The target is a bacterial transcriptional regulator of the ArsR family. Its site combines the N-terminal segment, several helices and neighboring strands, with hydrophobic side chains set among polar and charged ones.

Target sequence: MTRKRIDIDLLFHALGDRTRRAMLDRLSRGPVSVSQLAEPLGITLTAVGQHLEILEACGLAITEKVGRVRTCRMASAGLDALELWVQNHRTEWEQRADRLQMLIEDEEPQSPAAARQKPRAARRKRQA

Starting nanobody (VHH) sequence: QWQLVESGGGLVQAGGSLRLSCTASGFTINEQLMAWYRQTAGNEREWVAFILKSGATDYAKSVKGRFTISRDNAKNTVYLQMNSLKPEDTAVYYCATTVMDAETEEVNYYWGQGTPVTVSS

Modelled complex:
Amino acid sequence: MTRKRIDIDLLFHALGDRTRRAMLDRLSRGPVSVSQLAEPLGITLTAVGQHLEILEACGLAITEKVGRVRTCRMASAGLDALELWVQNHRTEWEQRADRLQMLIEDEEPQSPAAARQKPRAARRKRQA
Amino acid sequence: QWQLVESGGGLVQAGGSLRLSCTASGFTINEQLMAWYRQTAGNEREWVAFILKSGATDYAKSVKGRFTISRDNAKNTVYLQMNSLKPEDTAVYYCATTVMDAETEEVNYYWGQGTPVTVSS
């Protein structure tokens, strides 16, 4: 059975390594050859290759041949999965807080959509 | 078609050992990162171990030192040797690989059907 959801546990494992984060920082500025990625990090081509395999497995990097050169670039799938995970947990927390507030304050029941809009309208008016 | 078939699960007492196998068809295992995952009831699957194309390995903190991933390229089979088993290792274990599509940037996961492992105290 095939699933398309990126494993958040593997993603956090991949991002927990300082060298892999340094690699991603460089890749965020554009594609680079594998050898050019290795040189400033002071690690072997073999070590960079192993890190890239891990980054590819969680959708953070892609390696491909452009001509005779192995080129690597950042991939967005892993970052999108991380962003979605953060958004989902934050949204659930905010929705639970809104529901608890409604149960405690019987005078003004609010839906999550109404709660989200009210603070923004007030701030926009004050900034104008 | 790419397929992964896990086997070797069963019931084992705490402190015991068990060896899981994962046989692949449709691709050659030493050309892919291969991984083991596990899923306990009511929880999401969690990563356990992987073996890279180079043969290098890494492990989740909870199993490091007790579990060993290995492969036999001639049999196209990946193994998970599980030693010093604990009741918290009880789960369905899945073999997996991933393929990144460079054109779409999508990650495709290929999973086996899983093999259940129960560790009794």

Numbering is sequential along each chain and follows no antibody scheme. Every structure and binding outcome here is a computational prediction, not a measurement.

In the starting model, the binder's CDR1, CDR2 and framework Trp47 cover a helical surface that includes target Leu10, His13, Glu53, Ile54 and Ala57. CDR3 reaches target Ile6, Ile62, Arg73 and Ser76. Each variant is made from the running best, initially this design, and compared with it.

The combined Asp58Lys and Tyr110Val change seems to hurt predicted binding badly. In the running best, Asp58 of CDR2 hydrogen-bonds to target His13, while Tyr110 of CDR3 only grazes target Met1 and Thr2. The variant cannot be placed reliably on the target. Replacing a hydrogen-bond acceptor with a long, positive side chain is a plausible cause, but neither substitution is tested alone.

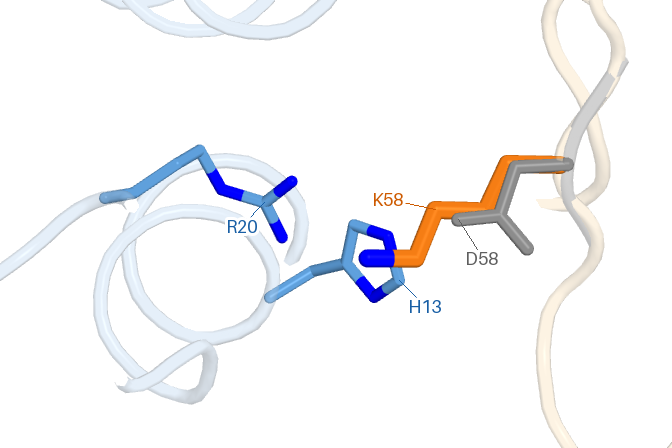
Asp58Lys near target His13 and Arg20, overlaid on the earlier pose, with the old side chain gray, the new one orange and target residues blue. Only one of the repeated predictions is pictured each time, with dashes for its possible hydrogen bonds; the text counts only contacts that most of the models share.

The computed binding call for Leu33Arg with Asp58Phe is a large loss. Leu33 of CDR1 ordinarily rests against target Ala57. The pair puts a charge at that nonpolar contact and removes the carboxylate that bonds to target His13. Either could matter, and no dependable complex emerges to distinguish them.

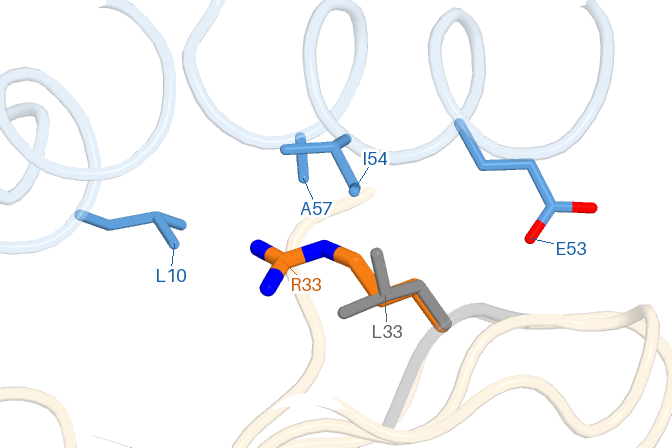
Leu33Arg overlaid on the earlier pose, with target Leu10, Glu53, Ile54 and Ala57.

The entry for Leu52His with Met100Phe lists the predicted effect on binding as strongly unfavorable. Beforehand, Leu52 of CDR2 lies against target Gln50 and Glu53, and Met100 of CDR3 against target Gly59 and Ile62. Rigid rings may fit these spaces poorly, though the variant's placement is too uncertain to show it.

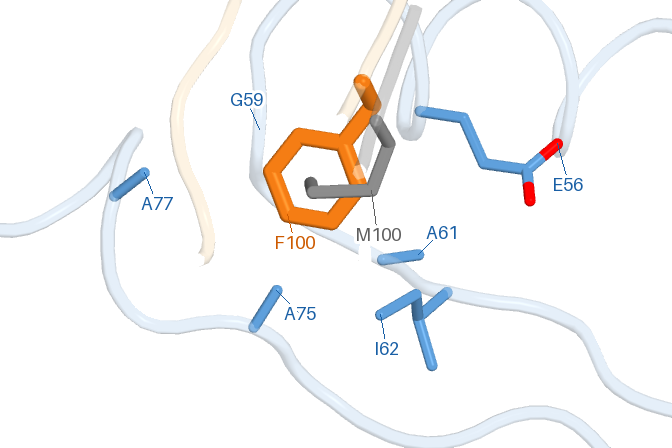
Met100Phe among target Glu56, Gly59, Ile62 and Ala75.

Modelled binding by the Glu105Ser variant trails that of the running best. Glu105 of CDR3 forms a salt bridge with target Arg73 and hydrogen-bonds to the backbone and side chain of target Ser76. The variant has no trustworthy pose, but a short, neutral serine probably cannot sustain this network.

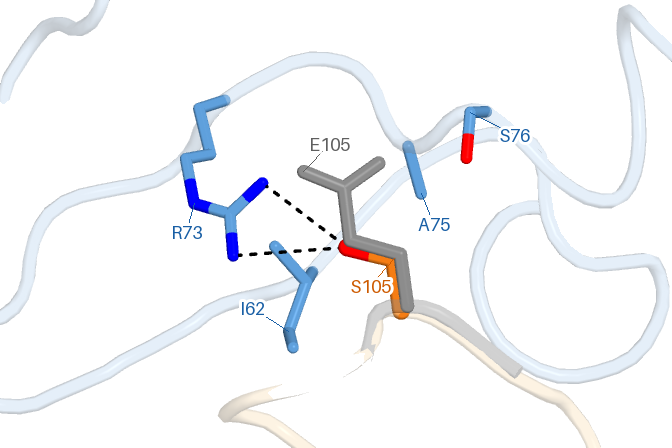
Glu105Ser with target Ile62, Arg73, Ala75 and Ser76.

What Met100Thr does to predicted binding is improve it greatly. Methionine contacts target Gly59 and Ile62; threonine keeps the latter contact and adds a hydrogen bond to the backbone of target Glu56. A compact side chain offering both a methyl and a hydroxyl appears to suit this partly polar spot. The variant becomes the running best.

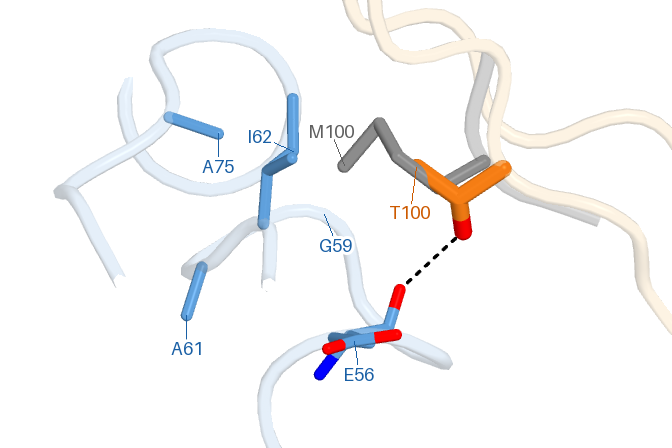
Met100Thr among target Glu56, Gly59, Ile62 and Ala75.

The Ala102Glu and Val107Tyr change in CDR3 seems to hurt modelled binding severely. In the running best, the Ala102 backbone hydrogen-bonds to target Arg73, and Val107 sits against target Ile6 and Ala57. No reliable arrangement is found for the variant. Tyrosine may crowd the space that valine fills, but the added charge could also contribute.

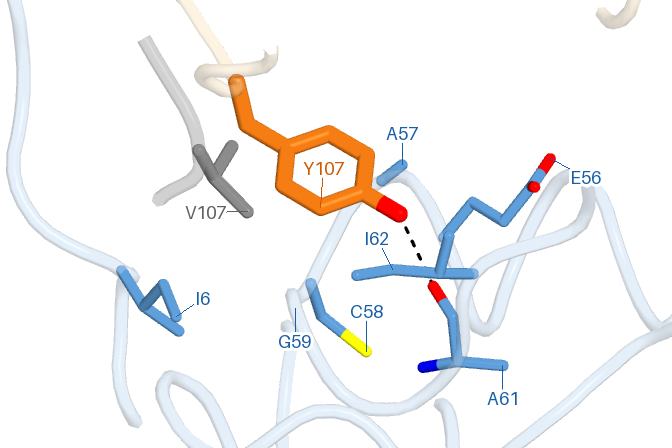
Val107Tyr near target Ile6, Glu56, Ala57 and Ile62.

For Tyr59His with Tyr109Leu, the predicted binding call is a large loss. In CDR2, Tyr59 brushes target His13, whereas histidine makes no lasting contact. In CDR3, Tyr109 now leans on target Arg5, and leucine meets target Lys4 instead. Binder Thr98 also gains contact with target Ala57. These modest shifts do not explain so large a drop.

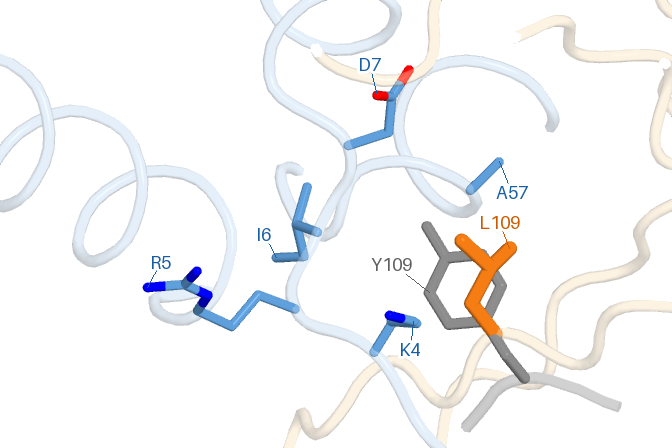
Tyr109Leu with target Lys4, Arg5, Ile6, Asp7 and Ala57.

The entry for Ala102Trp gives its computed effect on binding as very unfavorable. The backbone hydrogen bond to target Arg73 survives. Tryptophan also spreads over target Ile62, Thr63, Glu64 and Arg73 and hydrogen-bonds to that glutamate. The added contacts do not account for the loss, although covering charged groups with a bulky ring may carry a cost.

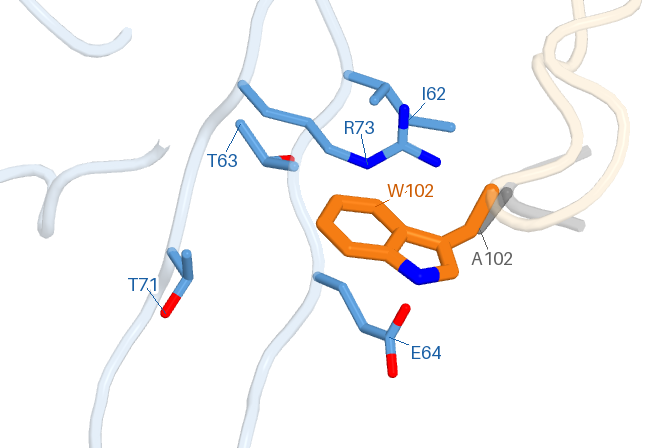
Ala102Trp with target Ile62, Thr63, Glu64 and Arg73.

Predicted binding by the Ser54Gly variant resembles that of the running best. This CDR2 position gives up a hydrogen bond to target Gln50 and merely skims target Glu53. Elsewhere, binder Trp47 gains a backbone hydrogen bond to target Asp9, and binder Glu46 no longer sits close to that like charge. The changes may offset one another, or the serine's bond may matter little. Ser54 stays.

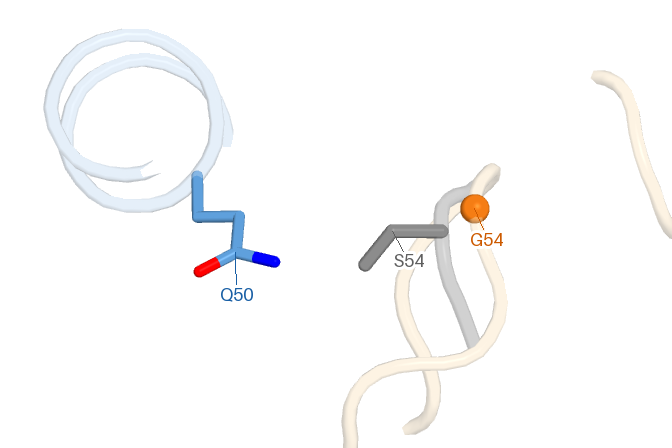
Ser54Gly beside target Gln50.

What Tyr59Phe does to expected binding is essentially nothing. Both rings make only glancing contact with target His13, which suggests that the hydroxyl adds little at the interface. The running best is unchanged.

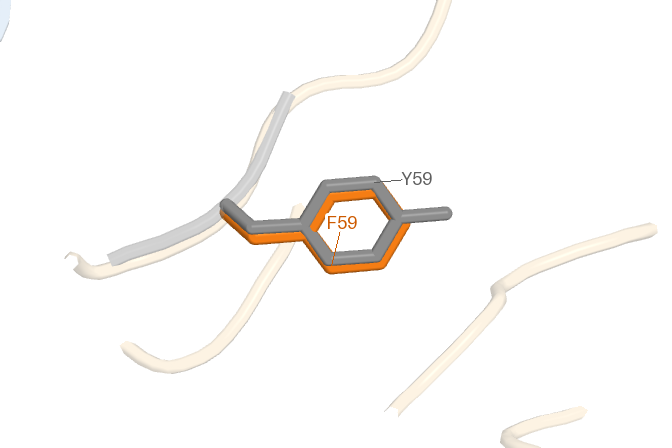
Tyr59Phe, with no target residue near enough to draw.

The Asp58Tyr and Glu105Asp change seems to hurt predicted binding sharply. It alters both the hydrogen-bond partner of target His13 and the glutamate that lies across target Ile62 and Ala75 to engage target Arg73 and Ser76. Aspartate keeps the charge but has less reach. Without a credible pose, its share of the loss is unclear.

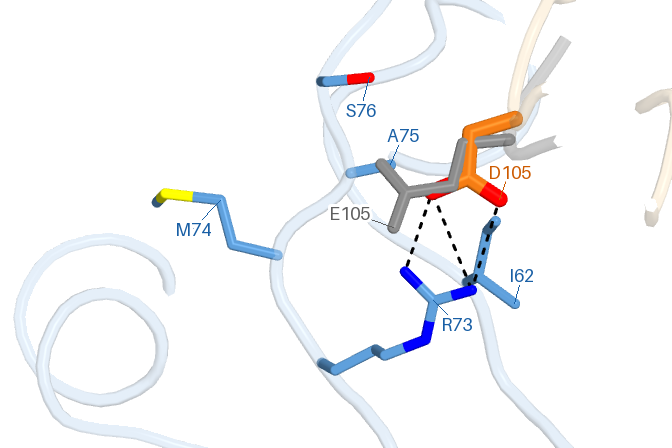
Glu105Asp with target Ile62, Arg73, Ala75 and Ser76.

The computed binding call for Asp58Tyr alone is a large loss. Tyrosine settles against target His13 and Ile54, but the hydrogen bond to the histidine disappears. Aromatic packing apparently cannot replace that short polar contact. This substitution could by itself account for the preceding result, leaving the effect of Glu105Asp unresolved.

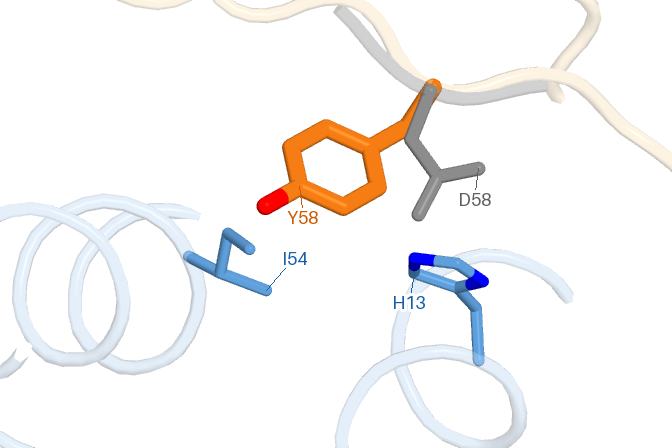
Asp58Tyr with target His13 and Ile54.

The entry for Val107Gln lists its modelled effect on binding as strongly unfavorable. Glutamine still touches target Ile6, but trades packing against target Ala57 for a hydrogen bond to the backbone of target Glu56. Binder Thr100 loses its own bond to that backbone, while binder Tyr109 gains one to the backbone of target Ala57. The longer, polar side chain may compete with the threonine while sacrificing a nonpolar fit.

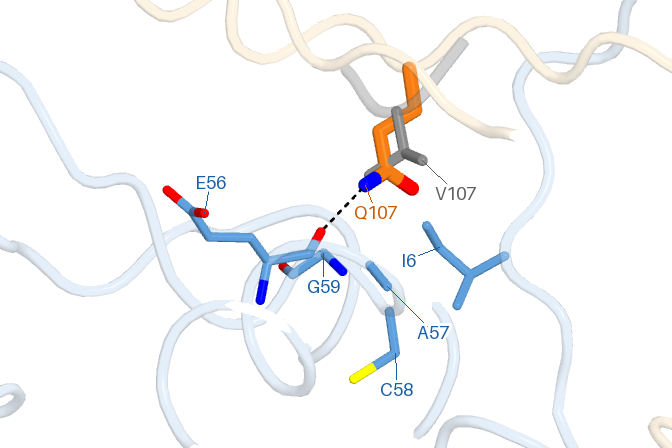
Val107Gln with target Ile6, Glu56, Ala57, Cys58 and Gly59.

Predicted binding by the Asn108Asp and Tyr109Pro variant falls far behind that of the running best. Asn108 of CDR3 has no stable partner on the target, and aspartate gains a salt bridge with target Lys4. Proline only grazes that lysine and loses the tyrosine's packing against target Arg5. It may also distort the loop by restricting the backbone, but the two effects are not separated.

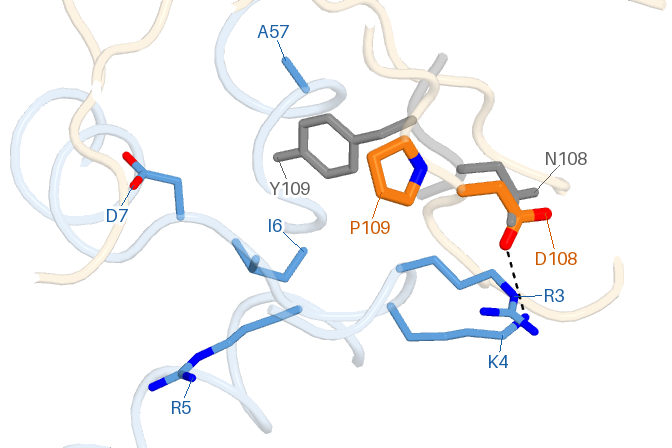
Asn108Asp and Tyr109Pro beside target Arg3 through Asp7 and Ala57.

What Leu33Phe with Tyr59Ser does to computed binding is improve it. In the running best, binder Leu33 now contacts target Glu53; phenylalanine spans both target Glu53 and Ala57. Ser59, like the tyrosine, hardly meets target His13, and binder Ser54 gains packing against target Gln50. Broader coverage of the helix by the ring is a reasonable explanation, but the gain belongs to the pair. Both substitutions join Met100Thr in the running best.

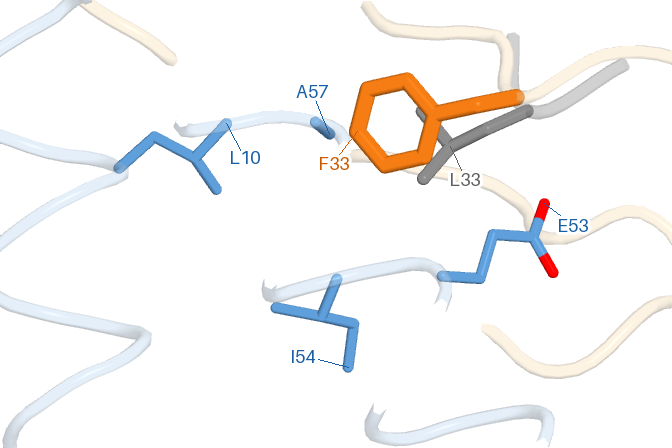
Leu33Phe with target Leu10, Glu53, Ile54 and Ala57.

The Ser59Gln and Tyr109Asn change seems to do little to predicted binding. Binder position 59 remains at the fringe of target His13. Tyr109 by now only skims the target's N-terminal segment and Ala57, whereas asparagine makes a backbone-to-backbone hydrogen bond with target Arg3. Binder Thr98, Tyr110 and Trp111 gain contacts with target Ala57, Thr2 and Met1, respectively, but binder Thr100 loses its packing against target Ile62. These shifts may cancel, and neither substitution is kept.

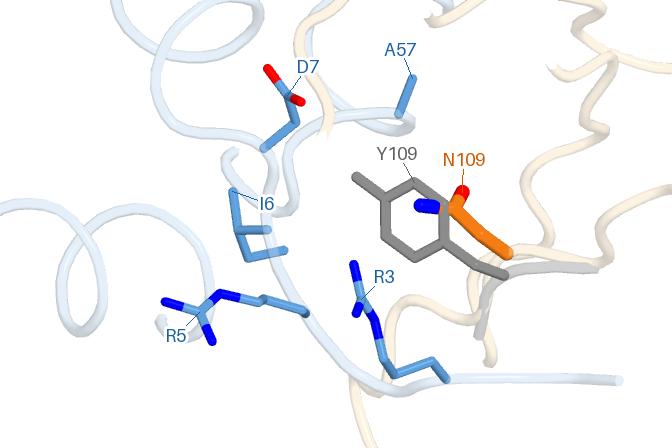
Tyr109Asn with target Arg3, Arg5, Ile6, Asp7 and Ala57.

The predicted binding call for Leu52Lys is a large loss. Leu52 nestles among target Gln50, Glu53 and Ile54, and the lysine variant yields no convincing complex. Despite the nearby glutamate, this spot appears to prefer a nonpolar side chain, a reading consistent with the earlier variant containing Leu52His.

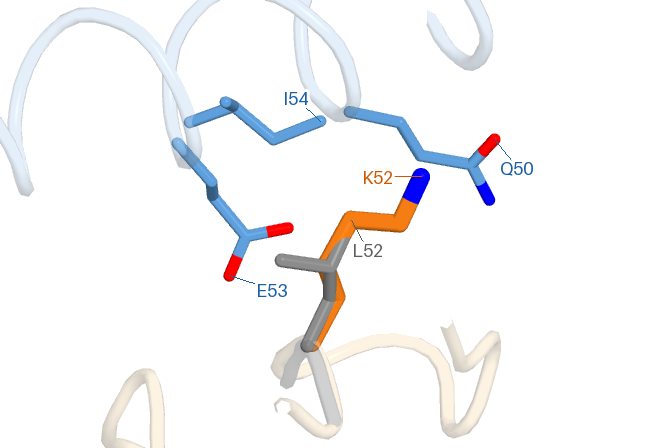
Leu52Lys with target Gln50, Glu53 and Ile54.

The overall best design carries Leu33Phe, Tyr59Ser and Met100Thr. Its predicted binding is far better than that of the start, and its interface is modelled with confidence.

Final sequence: QWQLVESGGGLVQAGGSLRLSCTASGFTINEQFMAWYRQTAGNEREWVAFILKSGATDSAKSVKGRFTISRDNAKNTVYLQMNSLKPEDTAVYYCATTVTDAETEEVNYYWGQGTPVTVSS

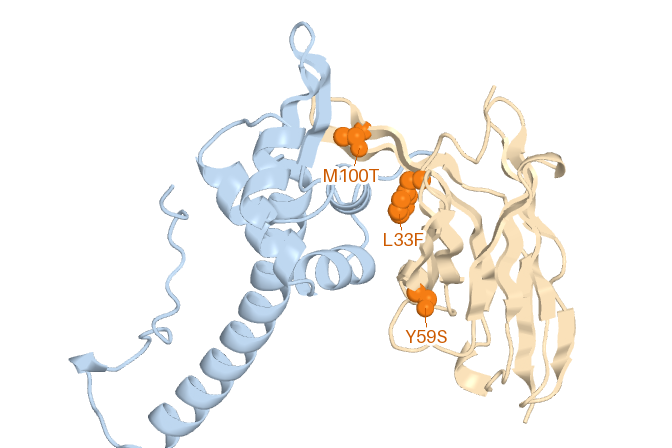
The whole final complex, with the target pale blue, the binder pale orange and the side chains that differ from the start as orange spheres.

Against this target, the predictions favor nonpolar coverage of the helices flanked by well-placed polar groups. The coverage comes from binder Leu52 among target Gln50, Glu53 and Ile54, and from binder Phe33, favored together with Ser59, over target Glu53 and Ala57. Binder Trp47 and Phe50 cover target Leu10, though neither is varied. The preferred polar residues on the binder are Asp58 for target His13, a compact Thr100 for the backbone of target Glu56, and a long, acidic Glu105 for target Arg73 and Ser76. Small, nonpolar Ala102 and Val107 complete the fit of CDR3.

Binder positions 54 and 59 tolerate some change, and position 109 gives mixed results, always in paired substitutions. The predictions argue against lysine at binder position 52, replacing the aspartate at 58, tryptophan at 102, serine at 105 and longer polar side chains at 107. Additional contacts alone do not ensure better predicted binding, particularly when they displace an existing hydrogen bond.